# Designing a minibinder for a halobacterial triphosphatase

The target is a probable inosine/xanthosine triphosphatase from Halobacteria, or possibly one domain of it.

Target sequence: MDVAVGSTNPVKIDAVERTLDQFEPTVMAVSVDSGVPEQPWSIEETVTGAETRARRALEATDADYGVGLEGGVARLEGVPGLSLIMWAAVTDGERIERGGGPTLSLPDDVATRLADGAELGPVMDDRLGTDGIAEDDGAAGVLTAGLTSRTQALGEAVACAFGPFIAASDDRRSTAEGRNS

Starting binder sequence: MTEEEVYEAFEEKMEEARENGYYDDSDFDINSLEFYGYVFVFFFRRDENGKPYLEILSERPARR

Backbone model:
Amino acid sequence: MDVAVGSTNPVKIDAVERTLDQFEPTVMAVSVDSGVPEQPWSIEETVTGAETRARRALEATDADYGVGLEGGVARLEGVPGLSLIMWAAVTDGERIERGGGPTLSLPDDVATRLADGAELGPVMDDRLGTDGIAEDDGAAGVLTAGLTSRTQALGEAVACAFGPFIAASDDRRSTAEGRNS
Amino acid sequence: MTEEEVYEAFEEKMEEARENGYYDDSDFDINSLEFYGYVFVFFFRRDENGKPYLEILSERPARR
């Protein structure tokens, strides 16, 4: 299984490698333009970024799959305030599938700063204060006291996006491979 | 590797990712990554020209 990830961010590469570990993947980093702002604002913008990264990564390589991950923020119907979201997209060149990670409500003070143009990393760093050594992974880790993390959240999005490709393969394995194993 | 050597290697890895790959990652959150037995917590901060640079918040041994 050859997988091209549409990012050179080692954290995103690590999330893909860990999530797909059971398939012994060959994962390669590919720098691509997401076609969306650096801080996407909406589910649509975040998903569009993930899809663009997945398609461009596959186009630039001979991989079996192109993968895109995108973090963003959104106001969701029925959910007060601003939410942190994460989305993944996976394509094999014939179809594209998407998966979302967990959704997390942002405190009002964080949401206000993001609306004024700040980025989440610096805002979370400021909330930790002068004696706050960040031990948790991402805003997801900090705001949940370590019950989840950014790596887990990204991994869940990847798993959900890959599910449609893997589940079909498992059906073949349970039927056909039993005769040839 | 010493802790100082691991720290320098991590900085080099992240800088290479930024320089060689058009590190235009819309991901603006705090990150963590395990690297040679240490866990690094970090993010990218922007300089006065808007260019991202690495800021390491902590480095600690894995499995304390």

All structures and binding effects described here are computed predictions, not measurements.

## Arginine 45 to phenylalanine

How does an aromatic ring fare in the binder's second strand?

The candidate scores below the starting design, which remains the template, the best design so far. Arg45 forms a salt bridge with the target's Asp125. Phenylalanine has no charge to offer, a likely cost, though no reliable pose emerges to confirm it.

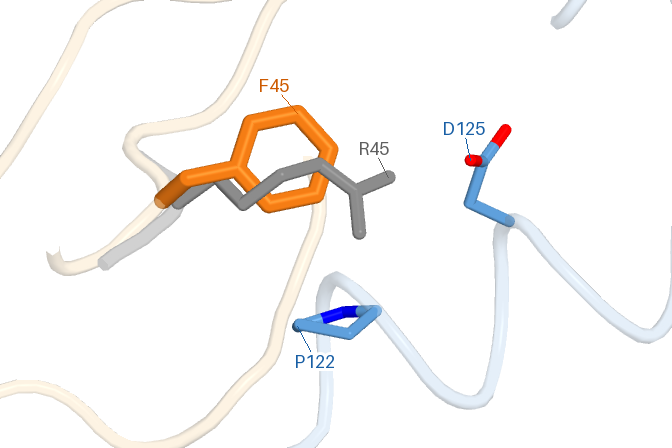
Arginine 45 to phenylalanine, overlaid on the template's pose near target Pro122 and Asp125, with the old side chain gray, the new one orange and target residues blue. Throughout, dashed lines are the polar contacts of just the one model drawn; a bond that most other predictions lack is treated as absent in the text.

## Leucine 33 to valine, arginine 45 to tyrosine

What follows from pairing these replacements in the first and second strands?

Predicted binding is weaker. The template's Leu33 rests against target Pro10, Val11 and Asp14, which the shorter valine may struggle to reach. Tyrosine, like phenylalanine, cannot form a salt bridge with target Asp125. The pose is uncertain, and either change could be responsible.

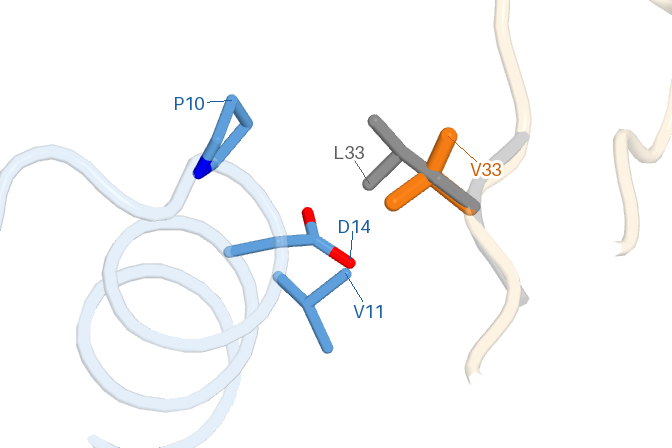
Leucine 33 to valine, overlaid on the template's pose near target Pro10, Val11 and Asp14.

## Aspartate 29 to asparagine, serine 32 to lysine

What happens when a loop loses an acid and the first strand gains a base?

The pair is computed to be unfavorable, with no dependable placement. Binder Asp29 pairs with target Arg150 and hydrogen-bonds to the Ala139 backbone, while binder Ser32 sits against target Asp137. Asparagine gives up the salt bridge, and lysine may be too long despite its complementary charge.

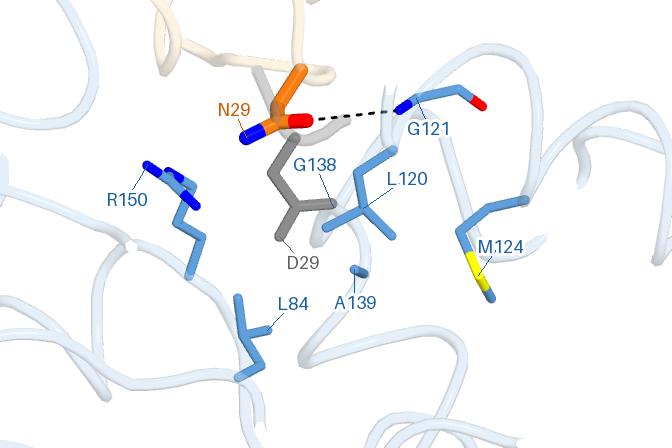
Aspartate 29 to asparagine, with target residues including Leu120, Gly138, Ala139 and Arg150.

## Arginine 46 to leucine, leucine 57 to isoleucine

How do these hydrophobic replacements in the second and third strands compare with the template?

They underperform in silico. Binder Arg46 forms salt bridges with target Glu38 and Glu119, which leucine cannot do. Binder Leu57 lies against target Ala134, where isoleucine's different branching might alter the fit. Without a trustworthy pose, both explanations remain inferences.

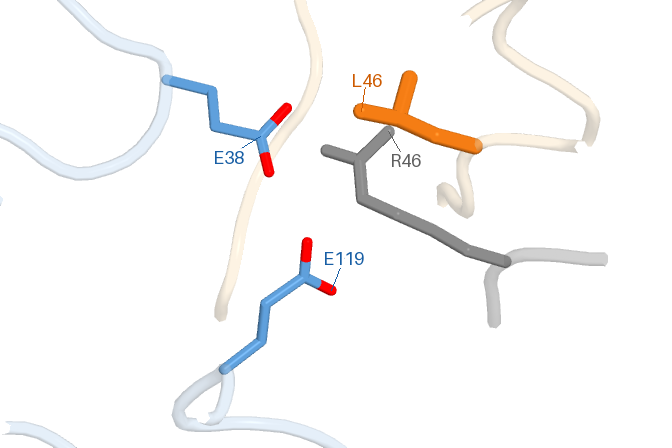
Arginine 46 to leucine, beside target Glu38 and Glu119.

## Arginine 46 to histidine

Can histidine serve at this second-strand position?

The replacement is predicted to be damaging, and the complex is unresolved. Histidine is shorter than arginine and mostly uncharged at neutral pH. As with leucine, the likely problem is the loss of a long, positive partner for target Glu38 and Glu119.

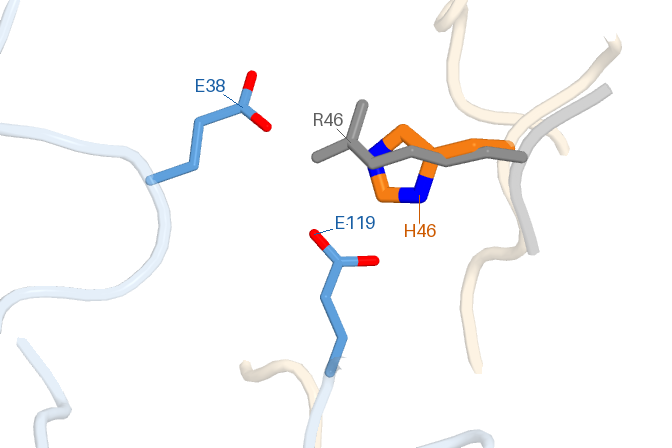
Arginine 46 to histidine, overlaid on the template's pose near target Glu38 and Glu119.

## Serine 32 to leucine

What does a larger, nonpolar side chain do in the first strand?

It scores below the template and yields no convincing pose. Binder Ser32 touches target Asp137 and hydrogen-bonds to it through its own backbone. Leucine retains that backbone, so bulk or hydrophobicity beside the acid is the more plausible difficulty.

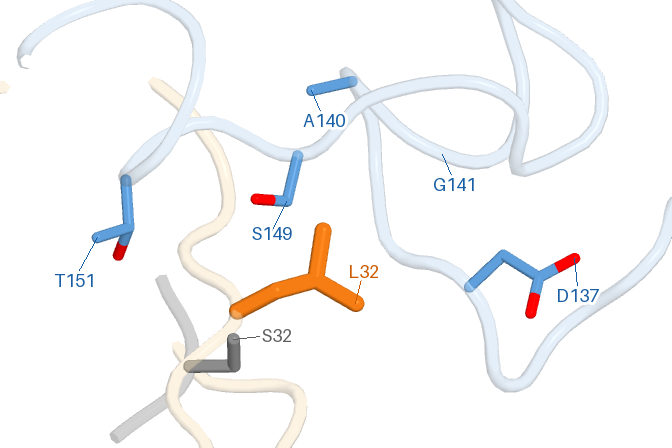
Serine 32 to leucine, with target residues including Asp137, Ala140 and Ser149.

## Phenylalanine 42 to tyrosine

What is the effect of adding a hydroxyl to this second-strand ring?

Predicted binding is stronger, and the candidate becomes the template. Binder Phe42 lies against target Val11, whereas Tyr42 only grazes Pro10, so local contacts do not explain the gain. Elsewhere, binder Asp24 settles against target Lys12, and binder Val41 and Leu57 leave target Ala134, with Leu57 meeting Asp125. A shift in the overall fit may be responsible.

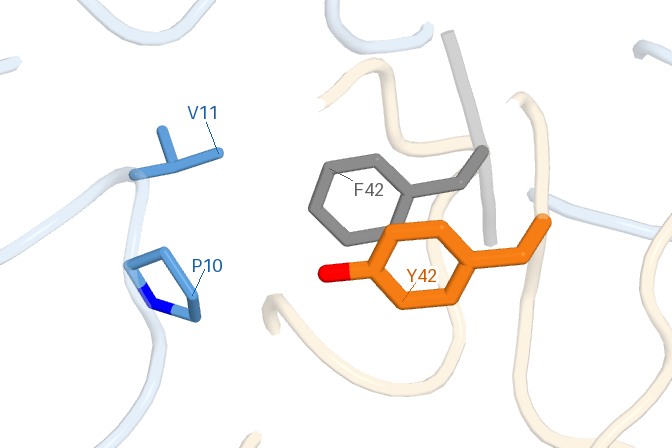
Phenylalanine 42 to tyrosine, near target Pro10 and Val11.

## Tyrosine 22 to arginine, phenylalanine 28 to histidine

How does the binder's long loop respond to these more polar residues?

The candidate scores far below the template and cannot be placed reliably. Binder Tyr22 covers target Val32 and Asp33. Binder Phe28 leans on target Glu38 and Glu119 and shares a backbone hydrogen bond with Gly121. Losing these broad rings may unsettle the loop, though their separate contributions are unknown.

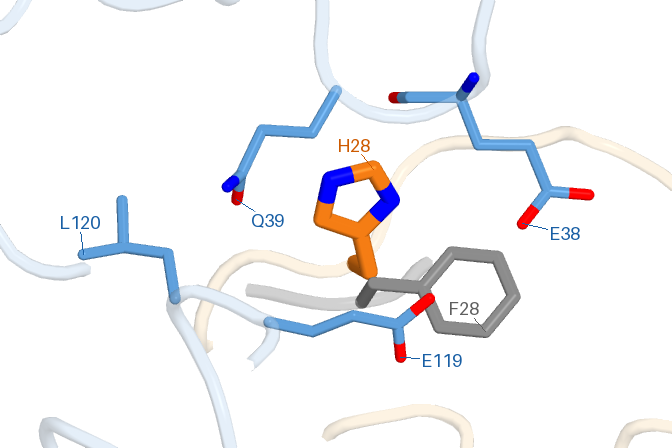
Phenylalanine 28 to histidine, with target Glu38, Gln39, Glu119 and Leu120.

## Tyrosine 22 to isoleucine, aspartate 24 to asparagine

What comes of a branched side chain and an amide in the same loop?

The combination underperforms in silico, with an uncertain pose. Isoleucine offers target Val32 and Asp33 less surface than tyrosine. Binder Asp24 hydrogen-bonds to target Ser7 and forms salt bridges with Lys12 and Arg53, and asparagine lacks the charge for those bridges. Either change might matter.

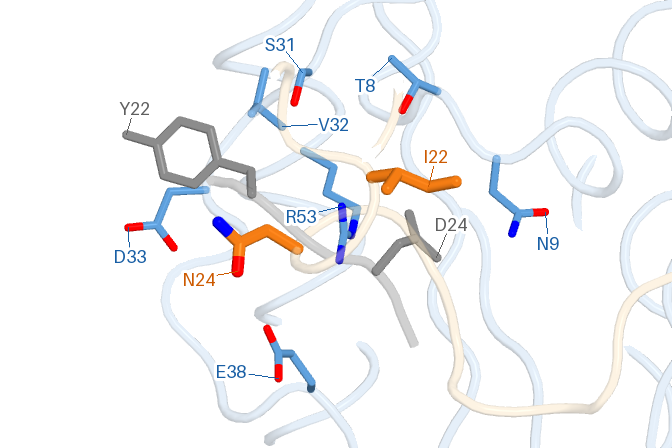
Tyrosine 22 to isoleucine and aspartate 24 to asparagine, overlaid on the template's pose near target Val32, Asp33 and Arg53.

## Aspartate 24 to asparagine, aspartate 25 to alanine

What if these neighboring loop acids are both neutralized?

Predicted binding is much weaker, and no credible pose forms. Both binder aspartates pair with target Lys12 and Arg53. Asp25 also reaches target Arg150 and the Gly71 backbone, although it sits near the like-charged Glu70. Removing both charges may leave this template's loop poorly anchored.

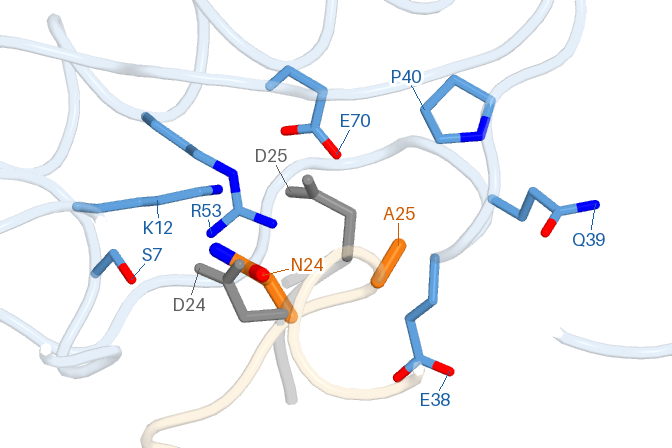
Aspartate 24 to asparagine and aspartate 25 to alanine, overlaid on the template's pose near target Lys12, Arg53 and Glu70.

## Alanine 17 to phenylalanine, tyrosine 22 to isoleucine

How does the binder fare when its helix gains a ring and its loop loses one?

It scores below the template. Binder Ala17 makes a backbone hydrogen bond to target Thr8, whereas Phe17 lies against Thr8 and Pro10. Binder Ile22 touches target Ser31 and Val32 but misses Asp33. Binder Asp25 loses its bridge to target Lys12, and the loop's acids approach target Glu70 and Glu38, suggesting a less comfortable electrostatic fit.

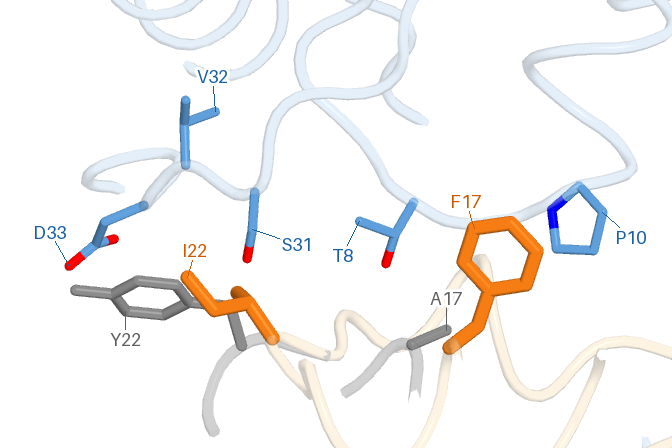
Alanine 17 to phenylalanine and tyrosine 22 to isoleucine, with target Thr8, Pro10, Ser31, Val32 and Asp33.

## Aspartate 24 to asparagine, phenylalanine 43 to tyrosine

What results from a loop amide together with a second-strand hydroxyl?

The pair is computed to be unfavorable. Binder Tyr43 keeps phenylalanine's contacts with target Gly121, Pro122 and Asp125 and adds a hydrogen bond to Asp125. However, binder Asn24 loses aspartate's salt bridges and only brushes target Glu38 and Arg53, while binder Tyr22 leaves target Val32 and Asp33. These losses may outweigh the gains, which include salt bridges from binder Asp27.

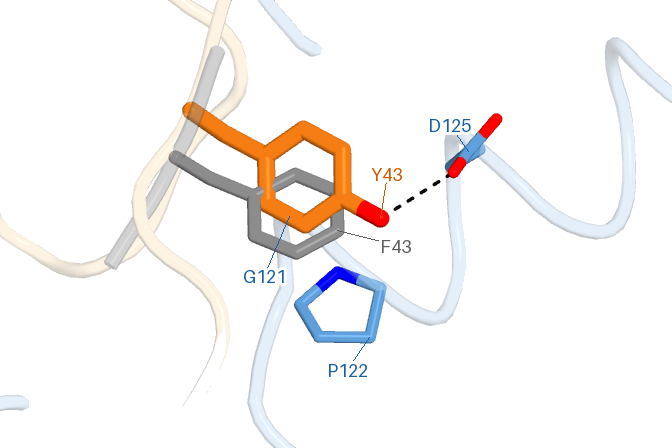
Phenylalanine 43 to tyrosine, beside target Gly121, Pro122 and Asp125.

## Alanine 17 to phenylalanine, aspartate 25 to alanine

How do a larger helix residue and a smaller loop residue work together?

They outperform the template in silico and are both carried forward. Binder Phe17 trades alanine's backbone hydrogen bond for contact with target Thr8 and Asn9. Binder Ala25 gives up aspartate's salt bridges but touches target Gln39 and makes a backbone hydrogen bond with Glu38. Binder Asp24 keeps its charge and moves against target Glu70. Each replacement has underperformed with another partner, so the benefit appears to depend on context.

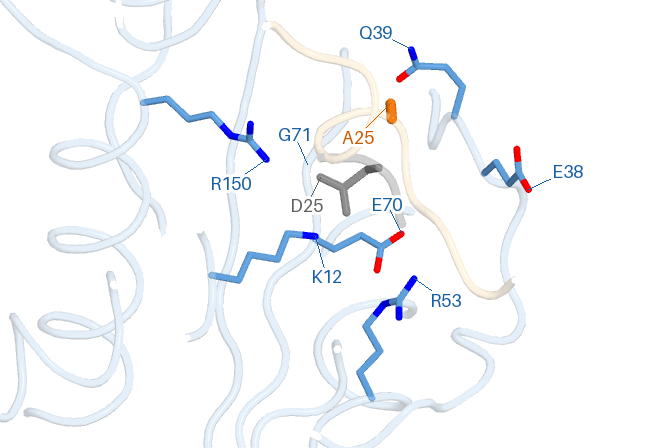
Aspartate 25 to alanine, with target residues including Lys12, Glu38, Gln39 and Glu70.

## Leucine 33 to histidine, serine 58 to asparagine

What do these polar replacements do in the first and third strands?

They are predicted to be damaging. Binder His33 keeps leucine's contact with target Pro10 and hydrogen-bonds to Asp14, but loses Val11. Binder Asn58 touches target Ala134 without serine's hydrogen bond to its backbone. Loop bonds to target Arg53 and Gly71 also disappear, so the new polar contact seems insufficient compensation.

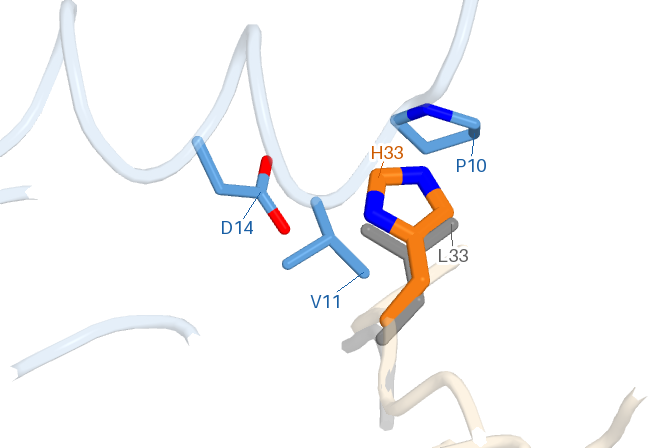
Leucine 33 to histidine, near target Pro10, Val11 and Asp14.

## Aspartate 24 to asparagine, serine 32 to threonine

How does the current template respond to these conservative replacements?

Predicted binding is much stronger, and this candidate becomes the template. Binder Asp24 pairs with target Lys12 and Arg53 but lies against the like-charged Glu70. Asn24 removes that repulsion and hydrogen-bonds to target Lys12, Glu70 and the backbones of Glu38 and Gly71. Binder Thr32 adds a hydrogen bond to target Asp137, which serine merely touches in the preceding template.

Neither replacement can take sole credit. Asn24 and Ala25 score far lower together in an earlier candidate lacking Phe17 and Thr32, so their value probably depends on their surroundings.

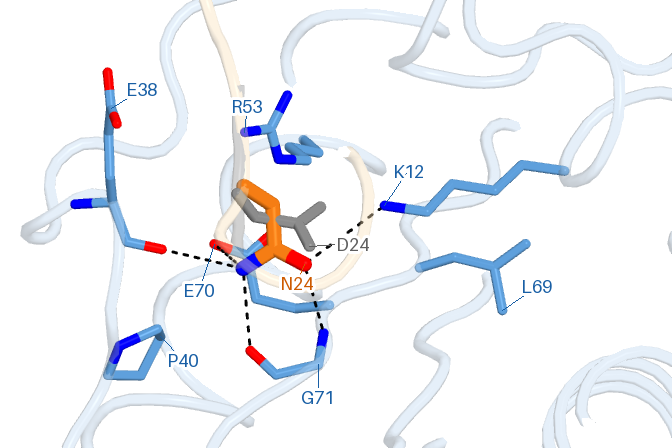
Aspartate 24 to asparagine, with target residues including Lys12, Glu38, Arg53, Glu70 and Gly71.

## Leucine 33 to glutamate

What does an acid do at this first-strand position?

The candidate scores far below the template, with no reliable pose. Binder Leu33 covers the nonpolar target residues Pro10 and Val11. Glutamate would bring charge to that patch, near the target's acidic Asp14. Together with the valine and histidine candidates, this suggests a preference for a hydrophobic side chain with leucine's reach.

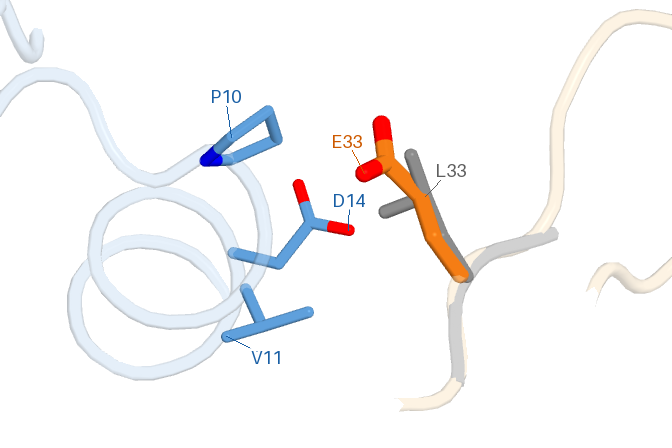
Leucine 33 to glutamate, overlaid on the template's pose near target Pro10, Val11 and Asp14.

## Tyrosine 22 to isoleucine, glutamate 55 to lysine

What happens when this loop replacement accompanies a charge reversal in the third strand?

The pair is computed to be strongly unfavorable, and its placement is uncertain. Binder Glu55 sits near target Asp125, so lysine looks sensible on charge alone. Binder Tyr22, however, spans target Ser31, Val32 and Asp33. Every candidate lacking it underperforms, making its loss the likelier cause, though it is never replaced alone.

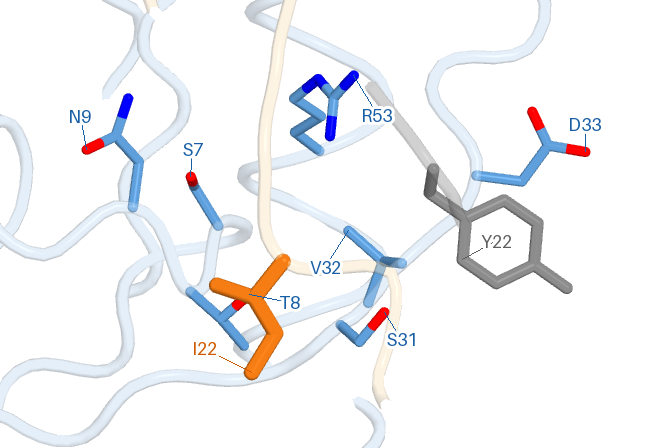
Tyrosine 22 to isoleucine, overlaid on the template's pose near target Ser31, Val32, Asp33 and Arg53.

## The resulting binder

The best design combines Phe17, Asn24, Ala25, Thr32 and Tyr42. It scores far above the starting design, and its interface is predicted with confidence.

Final sequence: MTEEEVYEAFEEKMEEFRENGYYNASDFDINTLEFYGYVFVYFFRRDENGKPYLEILSERPARR

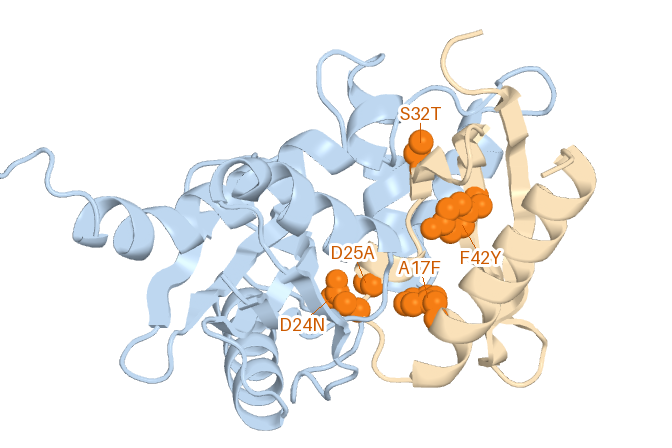
The final complex, with the target pale blue, the binder pale orange and side chains that differ from the start as orange spheres.

## What this target wants from a binder

The predictions favor arginines at binder positions 45 and 46, facing target Asp125 and the Glu38–Glu119 pair, and leucine at 33 over target Pro10 and Val11. With less certainty, since these change only in pairs, they favor aspartate at 29 for target Arg150 and aromatic rings at 17, 22 and 28. Tyrosine is preferred at 42 for reasons the contacts leave unclear.

Around target Lys12, Glu38 and Glu70, where charges are mixed, the favored arrangement is a hydrogen-bonding asparagine at binder position 24 and a small alanine at 25. It is favored only in the company of Phe17 and Thr32, the latter a compact hydroxyl-bearing partner for target Asp137.

The predictions disfavor uncharged residues at 45 or 46, long side chains at 32, polar or charged ones at 33, and loss of the ring at 22. An extra hydrogen bond or a better-matched charge does not ensure stronger predicted binding when other contacts give way.